Designing a nanobody against Thermoprotei Cas2

The target is the CRISPR-associated endoribonuclease Cas2 from Thermoprotei.

Target sequence: MYLVIYDISDDPLRTKVAAFLKSKGLTRIQYSAFVGKLTSSQLRDVVAGVKLLTRGRDSERLNVQVFPITESQYEQRTVIGKTYGEEDVVVT

Starting nanobody, numbered sequentially along the chain: QVQLVESGGGLVQAGGSLRLSCAASGRTFLVQLVGWFRQAPGKERESVAAITVRRGKTHYADSVKGRFTISRDNSKNTVYLQMNSLKPEDTAVYYCAAALDYSLTPGDPNVYWGQGTQVTVSS

Co-folded model of the target and the binder:
């Protein structure tokens, strides 16, 4: 599985990147952190899509990092405090 | 990645009770939210109740509030729906759903569904 973290100063762009990562089946765990399982093909699509969304932004504070992680490493994480979205449950 | 199996459905007289179970298997450590939905013949699927995995915060549809109770046994990866004071209008197929985030929306790729269990309430 993969961990995607980012630091993006532009609010509209940050929102677009989050929506894009969610559309690719990743799960948001913090305001600027997503996790999920991706095939090699899906990973390429995620990276390409982020590059496209961030194109031409060389002068902005913008960074996106993608880390391969194991499911065991993620399962064994320590969680302190409230999880992203925990207080804003949506059931439709 | 997550498999859900419902059980406990059946035929019951109005005013009776049933307890539904939803057993989760597979990558259950990814699940954040579990809920129950129901679908009566000729009607759209509707939400009934939901519970958060970490803190056990519950949510109910107005039509079942005070009659139905959702609960979770963390040690067994099992969620229950205690249905009391059943009415003929509660007759439906009941579906368990699990989300990898805090949104239970039909069609969401982060939501996994069981096959359903029939509940029939006779008058």
């Amino acid at each position: 599985m993969y961990l995607v973290i980012y630091d993006i100063s532009d609010d509209p762009l940050r929102t677009k990147v989050a929506a894009f990562l969610k559309s690719k089946g990743l799960t948001r765990i913090q305001y600027s952190a997503f996790v999920g399982k991706l095939t090699s093909s899906q990973l390429r699509d995620v990276v390409a899509g982020v590059k496209l969304l961030t194109r031409g932004r060389d002068s902005e504070r913008l960074n996106v990092q993608v880390f391969p992680i194991t499911e065991s490493q993620y399962e064994q994480r320590t969680v302190i405090g409230k999880t992203y979205g925990e207080e804003d449950v949506v059931v439709t | 990645q997550v498999q859900l199996v419902e059980s406990g459905g059946g035929l019951v007289q109005a005013g009776g009770s049933l307890r539904l179970s939803c057993a989760a298997s597979g990558r259950t450590f990814l699940v954040q939210l579990v809920g129950w939905f129901r679908q009566a013949p000729g009607k759209e699927r509707e939400s009934v109740a939901a519970i958060t995995v970490r803190r056990g915060k519950t949510h109910y549809a107005d039509s079942v509030k005070g009659r139905f109770t959702i609960s979770r046994d963390n040690s067994k990866n099992t969620v229950y729906l205690q249905m009391n004071s059943l009415k003929p209008e509660d007759t439906a197929v009941y579906y368990c759903a699990a989300a990898l985030d805090y949104s239970l929306t039909p069609g969401d790729p982060n939501v996994y569904w069981g096959q359903g269990t029939q509940v029939t309430v006779s008058s």

All structures and binding outcomes below were computed, and none was measured in the lab.

Round 1. A50W in CDR2 and S103T in CDR3 were together predicted to boost binding. A50 had only grazed target V91, whereas the tryptophan lay against both V89 and V91. The threonine, with its extra methyl group, turned a faint contact with target V90 into a firmer one. Nanobody F37 also reached V91, although H59 left V89, and the hydrogen bond to target T83 passed from nanobody R54 to Y102. Fuller nonpolar cover of the valine-rich strand probably helped, but the two changes could not be credited separately. Both entered the parent sequence.

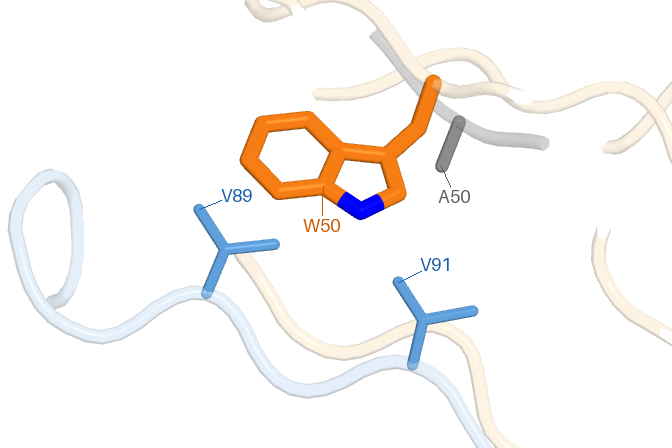
A50W beside target V89 and V91, with the old side chain in gray, the new one in orange and target residues in blue. In every panel, a dashed line is a polar contact in that particular model; a bond that most other predictions lack is treated as absent in the text.

Round 2. L30F in CDR1, paired with D108N in CDR3, was predicted to diminish binding sharply. In the parent sequence, L30 rested against target Y74 and D108 formed a salt bridge with target K22. The variant could not be placed reliably on the target, so there were no new contacts to interpret. A rigid ring might have fitted poorly at position 30, and asparagine lacked the charge for a salt bridge, but either or both could have been responsible. Neither was kept.

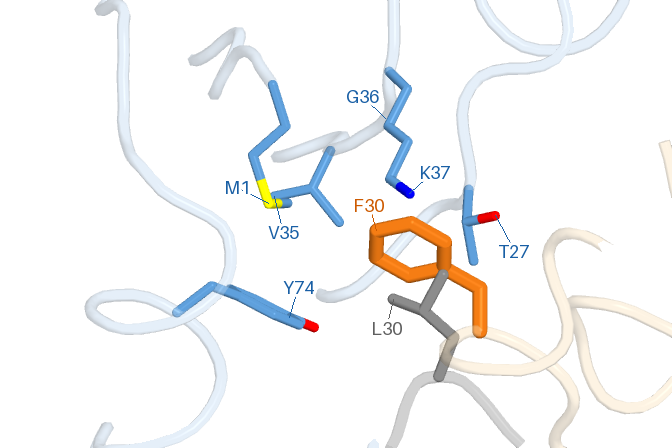
L30F with target M1, T27, V35, G36, K37 and Y74.

Round 3. L30M alone gave a predicted boost in binding. The methionine kept the leucine's contact with target Y74 and also reached target M1, plausibly because a longer, unbranched side chain could adapt to the nonpolar surface there. Contacts grew in CDR3 too: L100 and N110 settled against target T27, and N110 gained a hydrogen bond to the backbone of target L26. M30 joined the parent sequence.

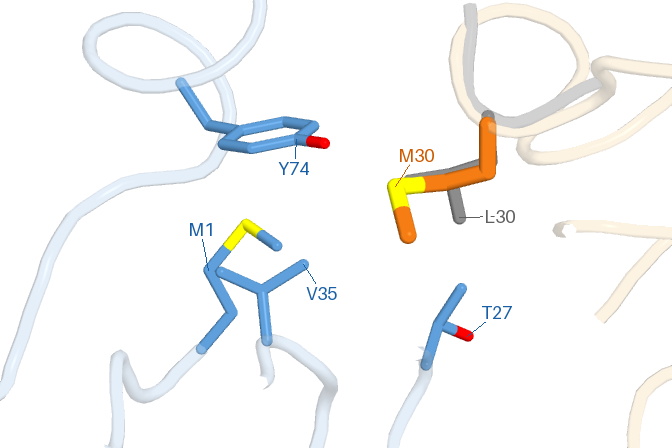
L30M with target M1, T27, V35 and Y74.

Round 4. With T105N in CDR3, binding was predicted to diminish. Threonine and asparagine both hydrogen-bonded to target T92, so that bond did not explain the difference. The visible loss lay elsewhere, where nanobody N110 no longer sat closely against target T27. The branched threonine may have helped hold the loop in shape, and it stayed.

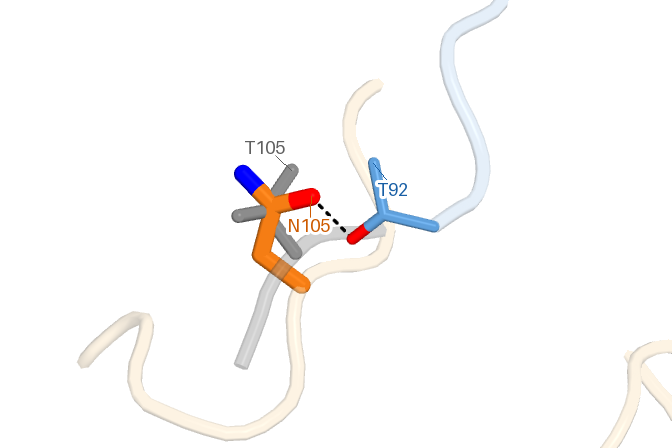
T105N next to target T92.

Round 5. D108Q in CDR3 was also predicted to diminish binding. The aspartate's salt bridge with target K22 gave way to a glancing contact from the neutral glutamine. Nanobody D101 lost its own salt bridge to K22, and N110 lost its hydrogen bonds to target L26 and T27. This suggested that the short acidic side chain both paired with the lysine and helped position its neighbors. The parent sequence retained D108.

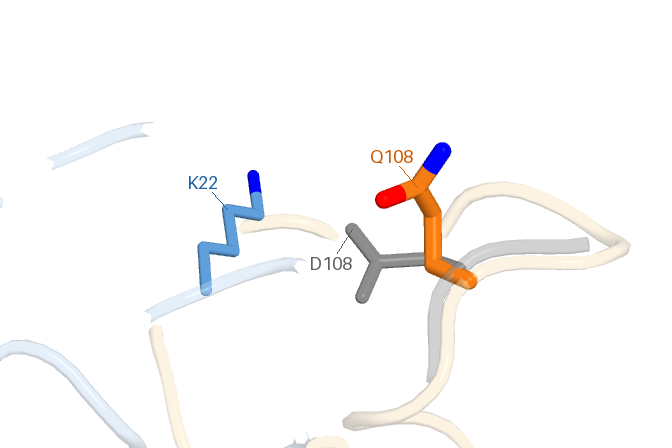
D108Q next to target K22.

Round 6. Combining R27L in CDR1 with T105D in CDR3 left predicted binding about the same. The leucine gave up the arginine's salt bridge with target E71 but still lay against E71 and K37. The aspartate lost the threonine's hydrogen bond to target T92, and nanobody N110 eased away from target T27. The flat result could have reflected two neutral changes or two opposing ones. The pair was not carried forward.

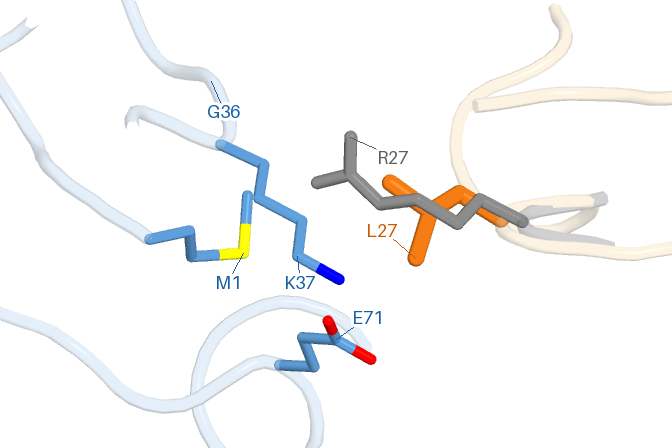
R27L with target M1, G36, K37 and E71.

Round 7. A steep drop in binding was predicted for M30S in CDR1 together with L104R in CDR3. M30 had contacted target M1 and Y74, while L104 had covered target V91 and made backbone hydrogen bonds with V90 and T92. No dependable binding arrangement emerged for the variant. Both changes put polar side chains at nonpolar contacts, a likely cause, though their shares could not be separated. Both were dropped.

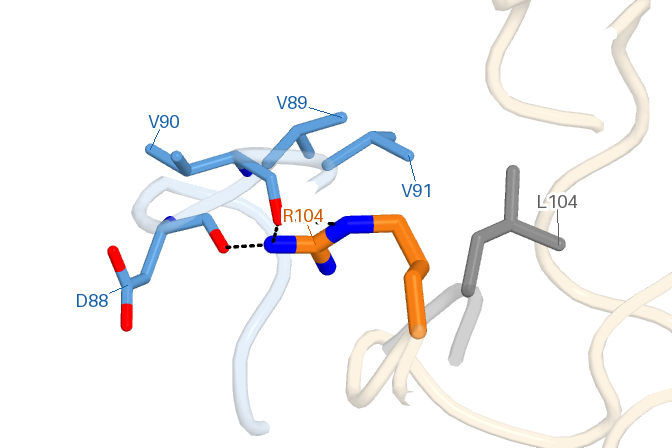
L104R with target D88, V89, V90 and V91.

Round 8. L104D by itself was predicted to diminish binding severely, and again the nanobody's position on the target was too uncertain to read contacts from. The leucine had supplied a hydrocarbon surface for target V91, right where CDR3 paired with the target strand. A short, charged aspartate would cover the valine poorly and be costly to shield from water, which may have unsettled that pairing. L104 remained.

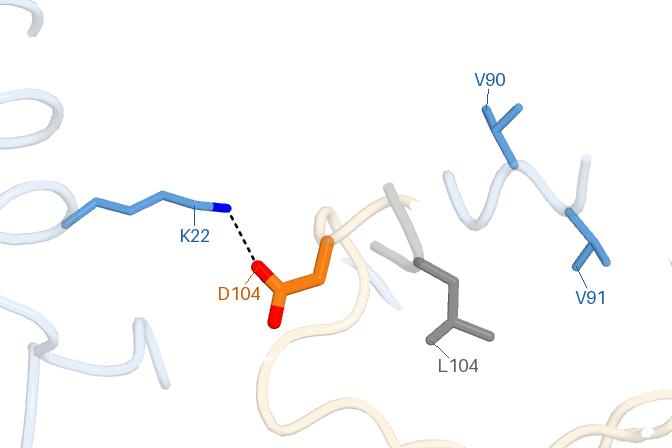
L104D with target K22, V90 and V91.

Round 9. L33A in CDR1 and R55P in CDR2, made together, were predicted to diminish binding. L33 had leaned on target V89, but the smaller alanine had no lasting contact with the target. Proline still touched target E86 but could not replace the arginine's salt bridge with it. At target T83, the contact from nanobody R54 and the hydrogen bond from Y102 also disappeared. Either change could have accounted for the decline, and the parent sequence took neither.

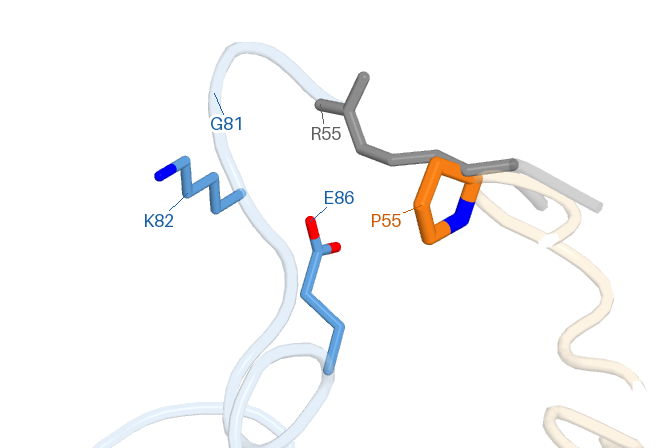
R55P with target G81, K82 and E86.

Round 10. For D101I in CDR3, the prediction was greatly diminished binding. The aspartate had formed a salt bridge with target K22, whereas the isoleucine merely brushed target T27. Nanobody D108 lost its bridge to K22 as well, L100 came off T27, and M30 came off target M1. Mirroring round 5, removing one aspartate undid the other's salt bridge, so the two appeared to work as a unit. D101 was kept.

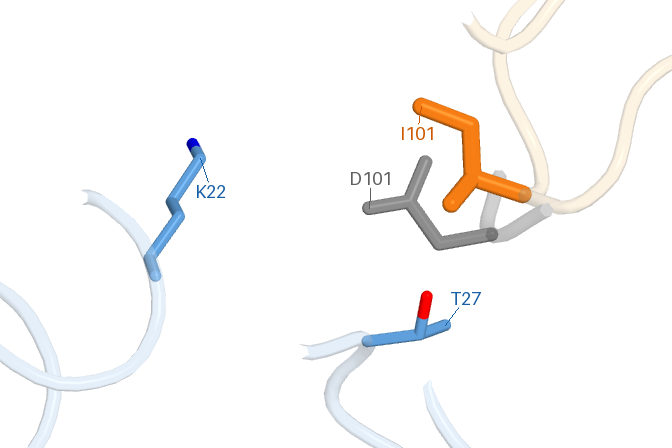
D101I with target K22 and T27.

Round 11. T105D, this time alone, was predicted to diminish binding. As in round 6, the hydrogen bond to target T92 dwindled to a marginal contact, and nanobody N110 lost its close fit with target T27. Asparagine had caused the same N110 loss while keeping the hydrogen bond, so threonine's shape seemed to matter in addition to its hydrogen bonding. The parent sequence was unchanged.

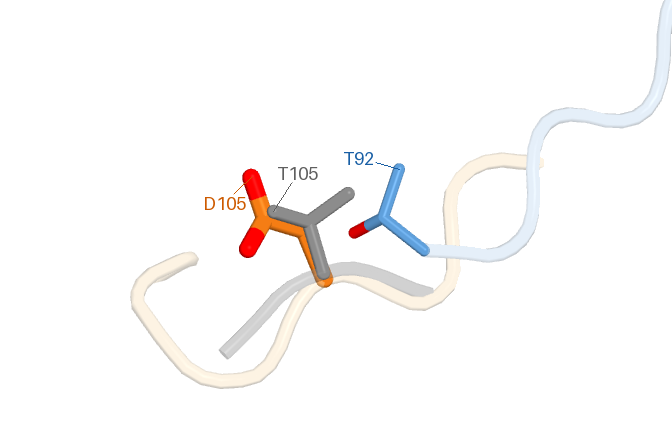
T105D next to target T92.

Round 12. L104W in CDR3 was predicted to diminish binding heavily. Like the leucine, the tryptophan contacted target V91 and kept the backbone hydrogen bonds to V90 and T92. Around it, however, nanobody F37 lost V91, T103 lost V90, and N110 loosened from target T27. The large ring probably crowded its neighbors, suggesting that nonpolar character alone was not enough here. The change was discarded.

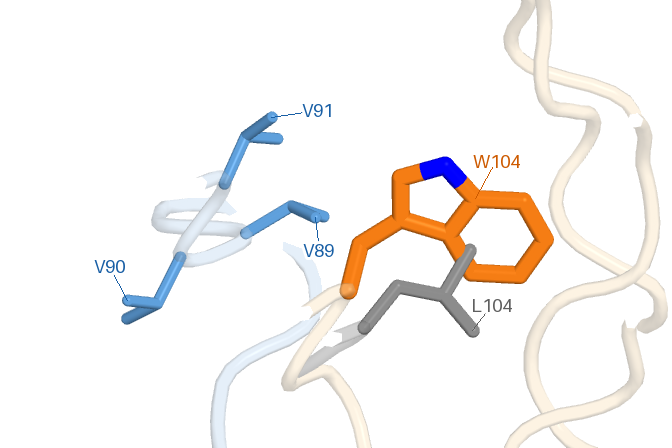
L104W with target V89, V90 and V91.

Round 13. On its own, R27L in CDR1 was predicted to boost binding. The leucine kept contact with target K37 and E71 without the salt bridge to E71, and nanobody F29 gained a contact with target M1. In the starting design, the arginine had sat near the positive charge of K37, so repulsion may have offset the value of its salt bridge. In hindsight, this gain and the cost of T105D had probably cancelled in round 6. L27 went into the parent sequence.

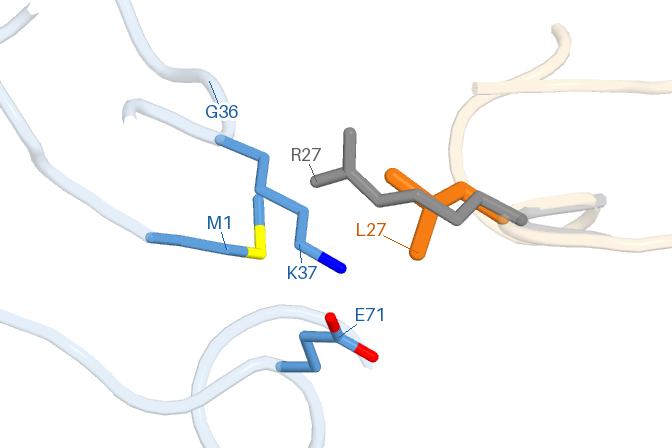
R27L with target M1, G36, K37 and E71.

Round 14. P106A in CDR3 made no appreciable difference to predicted binding. The proline had only skimmed target T92, and the alanine had no persistent target contact. The position appeared peripheral, with little dependence on the proline's rigidity. With nothing gained, P106 stayed.

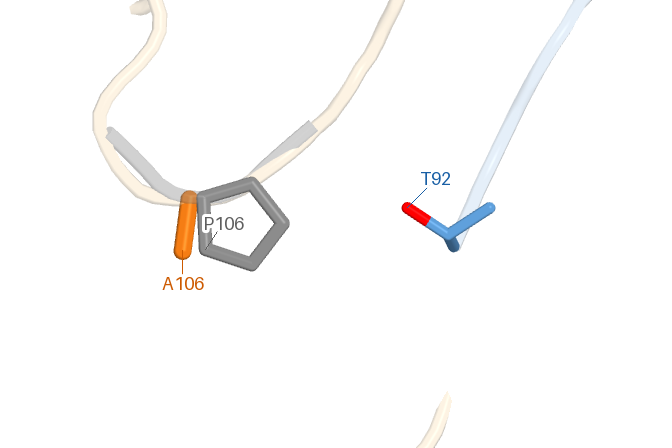
P106A next to target T92.

Round 15. Y102L in CDR3 was predicted to diminish binding substantially. The tyrosine had hydrogen-bonded to target T83 and stretched across Y84, G85, E86 and V89. The leucine kept much of that footprint, including the backbone hydrogen bond with target V90, but lost Y84 and touched T83 without bonding to it. Nanobody R54 took over the hydrogen bond to T83, evidently without making up the loss. The target loop seemed to favor a broad aromatic ring with a polar tip, and Y102 was retained.

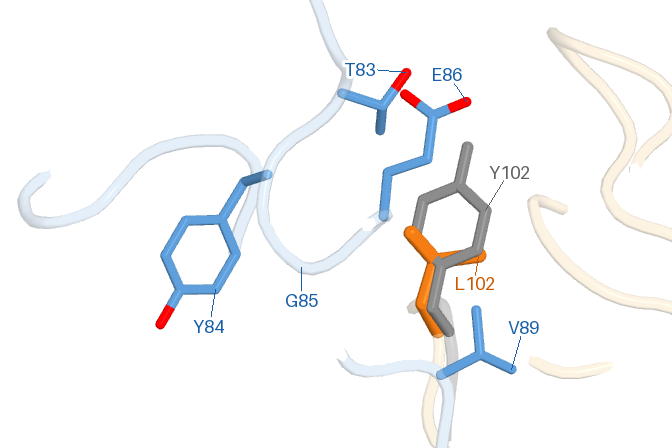
Y102L with target T83, Y84, G85, E86 and V89.

Round 16. Binding was predicted to diminish with L104H in CDR3. The histidine preserved both the contact with target V91 and the backbone hydrogen bonds to V90 and T92, so the contacts offered no clear explanation. Its flat, more polar ring may simply have matched the valine less well than leucine did. The change was not adopted.

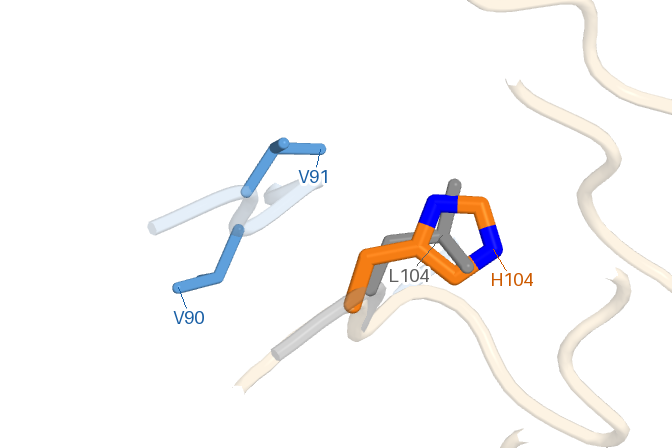
L104H with target V90 and V91.

The best design overall was the parent sequence from round 13, carrying R27L, L30M, A50W and S103T. It was predicted to bind far better than the starting nanobody, with a confidently modelled interface.

Final sequence: QVQLVESGGGLVQAGGSLRLSCAASGLTFMVQLVGWFRQAPGKERESVAWITVRRGKTHYADSVKGRFTISRDNSKNTVYLQMNSLKPEDTAVYYCAAALDYTLTPGDPNVYWGQGTQVTVSS

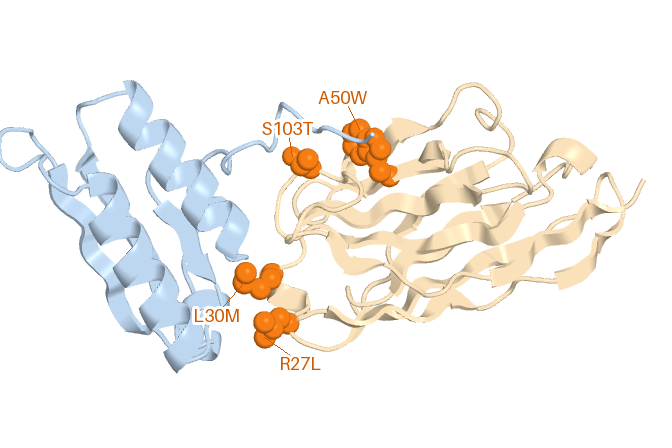
The whole final complex, with the target in pale blue, the nanobody in pale orange and the side chains that differ from the start as orange spheres.

The predictions favored a binder that paired its CDR3 backbone with target V90 and T92 and covered V89 to V91 with nonpolar surface, supplied here by nanobody L33, F37, W50, T103 and L104. Fit mattered most clearly at binder position 104, where leucine did better than charged, polar or bulkier replacements. On either side, the binder did best with tyrosine at 102, spanning target T83 to E86, and threonine at 105, bonding to target T92. Nanobody R55 added a salt bridge to target E86, although its value was never isolated.

Target K22 called for aspartates at both binder positions 101 and 108, with N110 hydrogen-bonding to target L26 and T27 nearby. In CDR1, the predictions favored flexible methionine at 30 against target M1, backed by F29, and uncharged leucine at 27 beside target K37 and E71. They argued against neutralizing either aspartate, placing arginine next to target K37, giving up the tyrosine at 102, or putting charge or excess bulk at 104.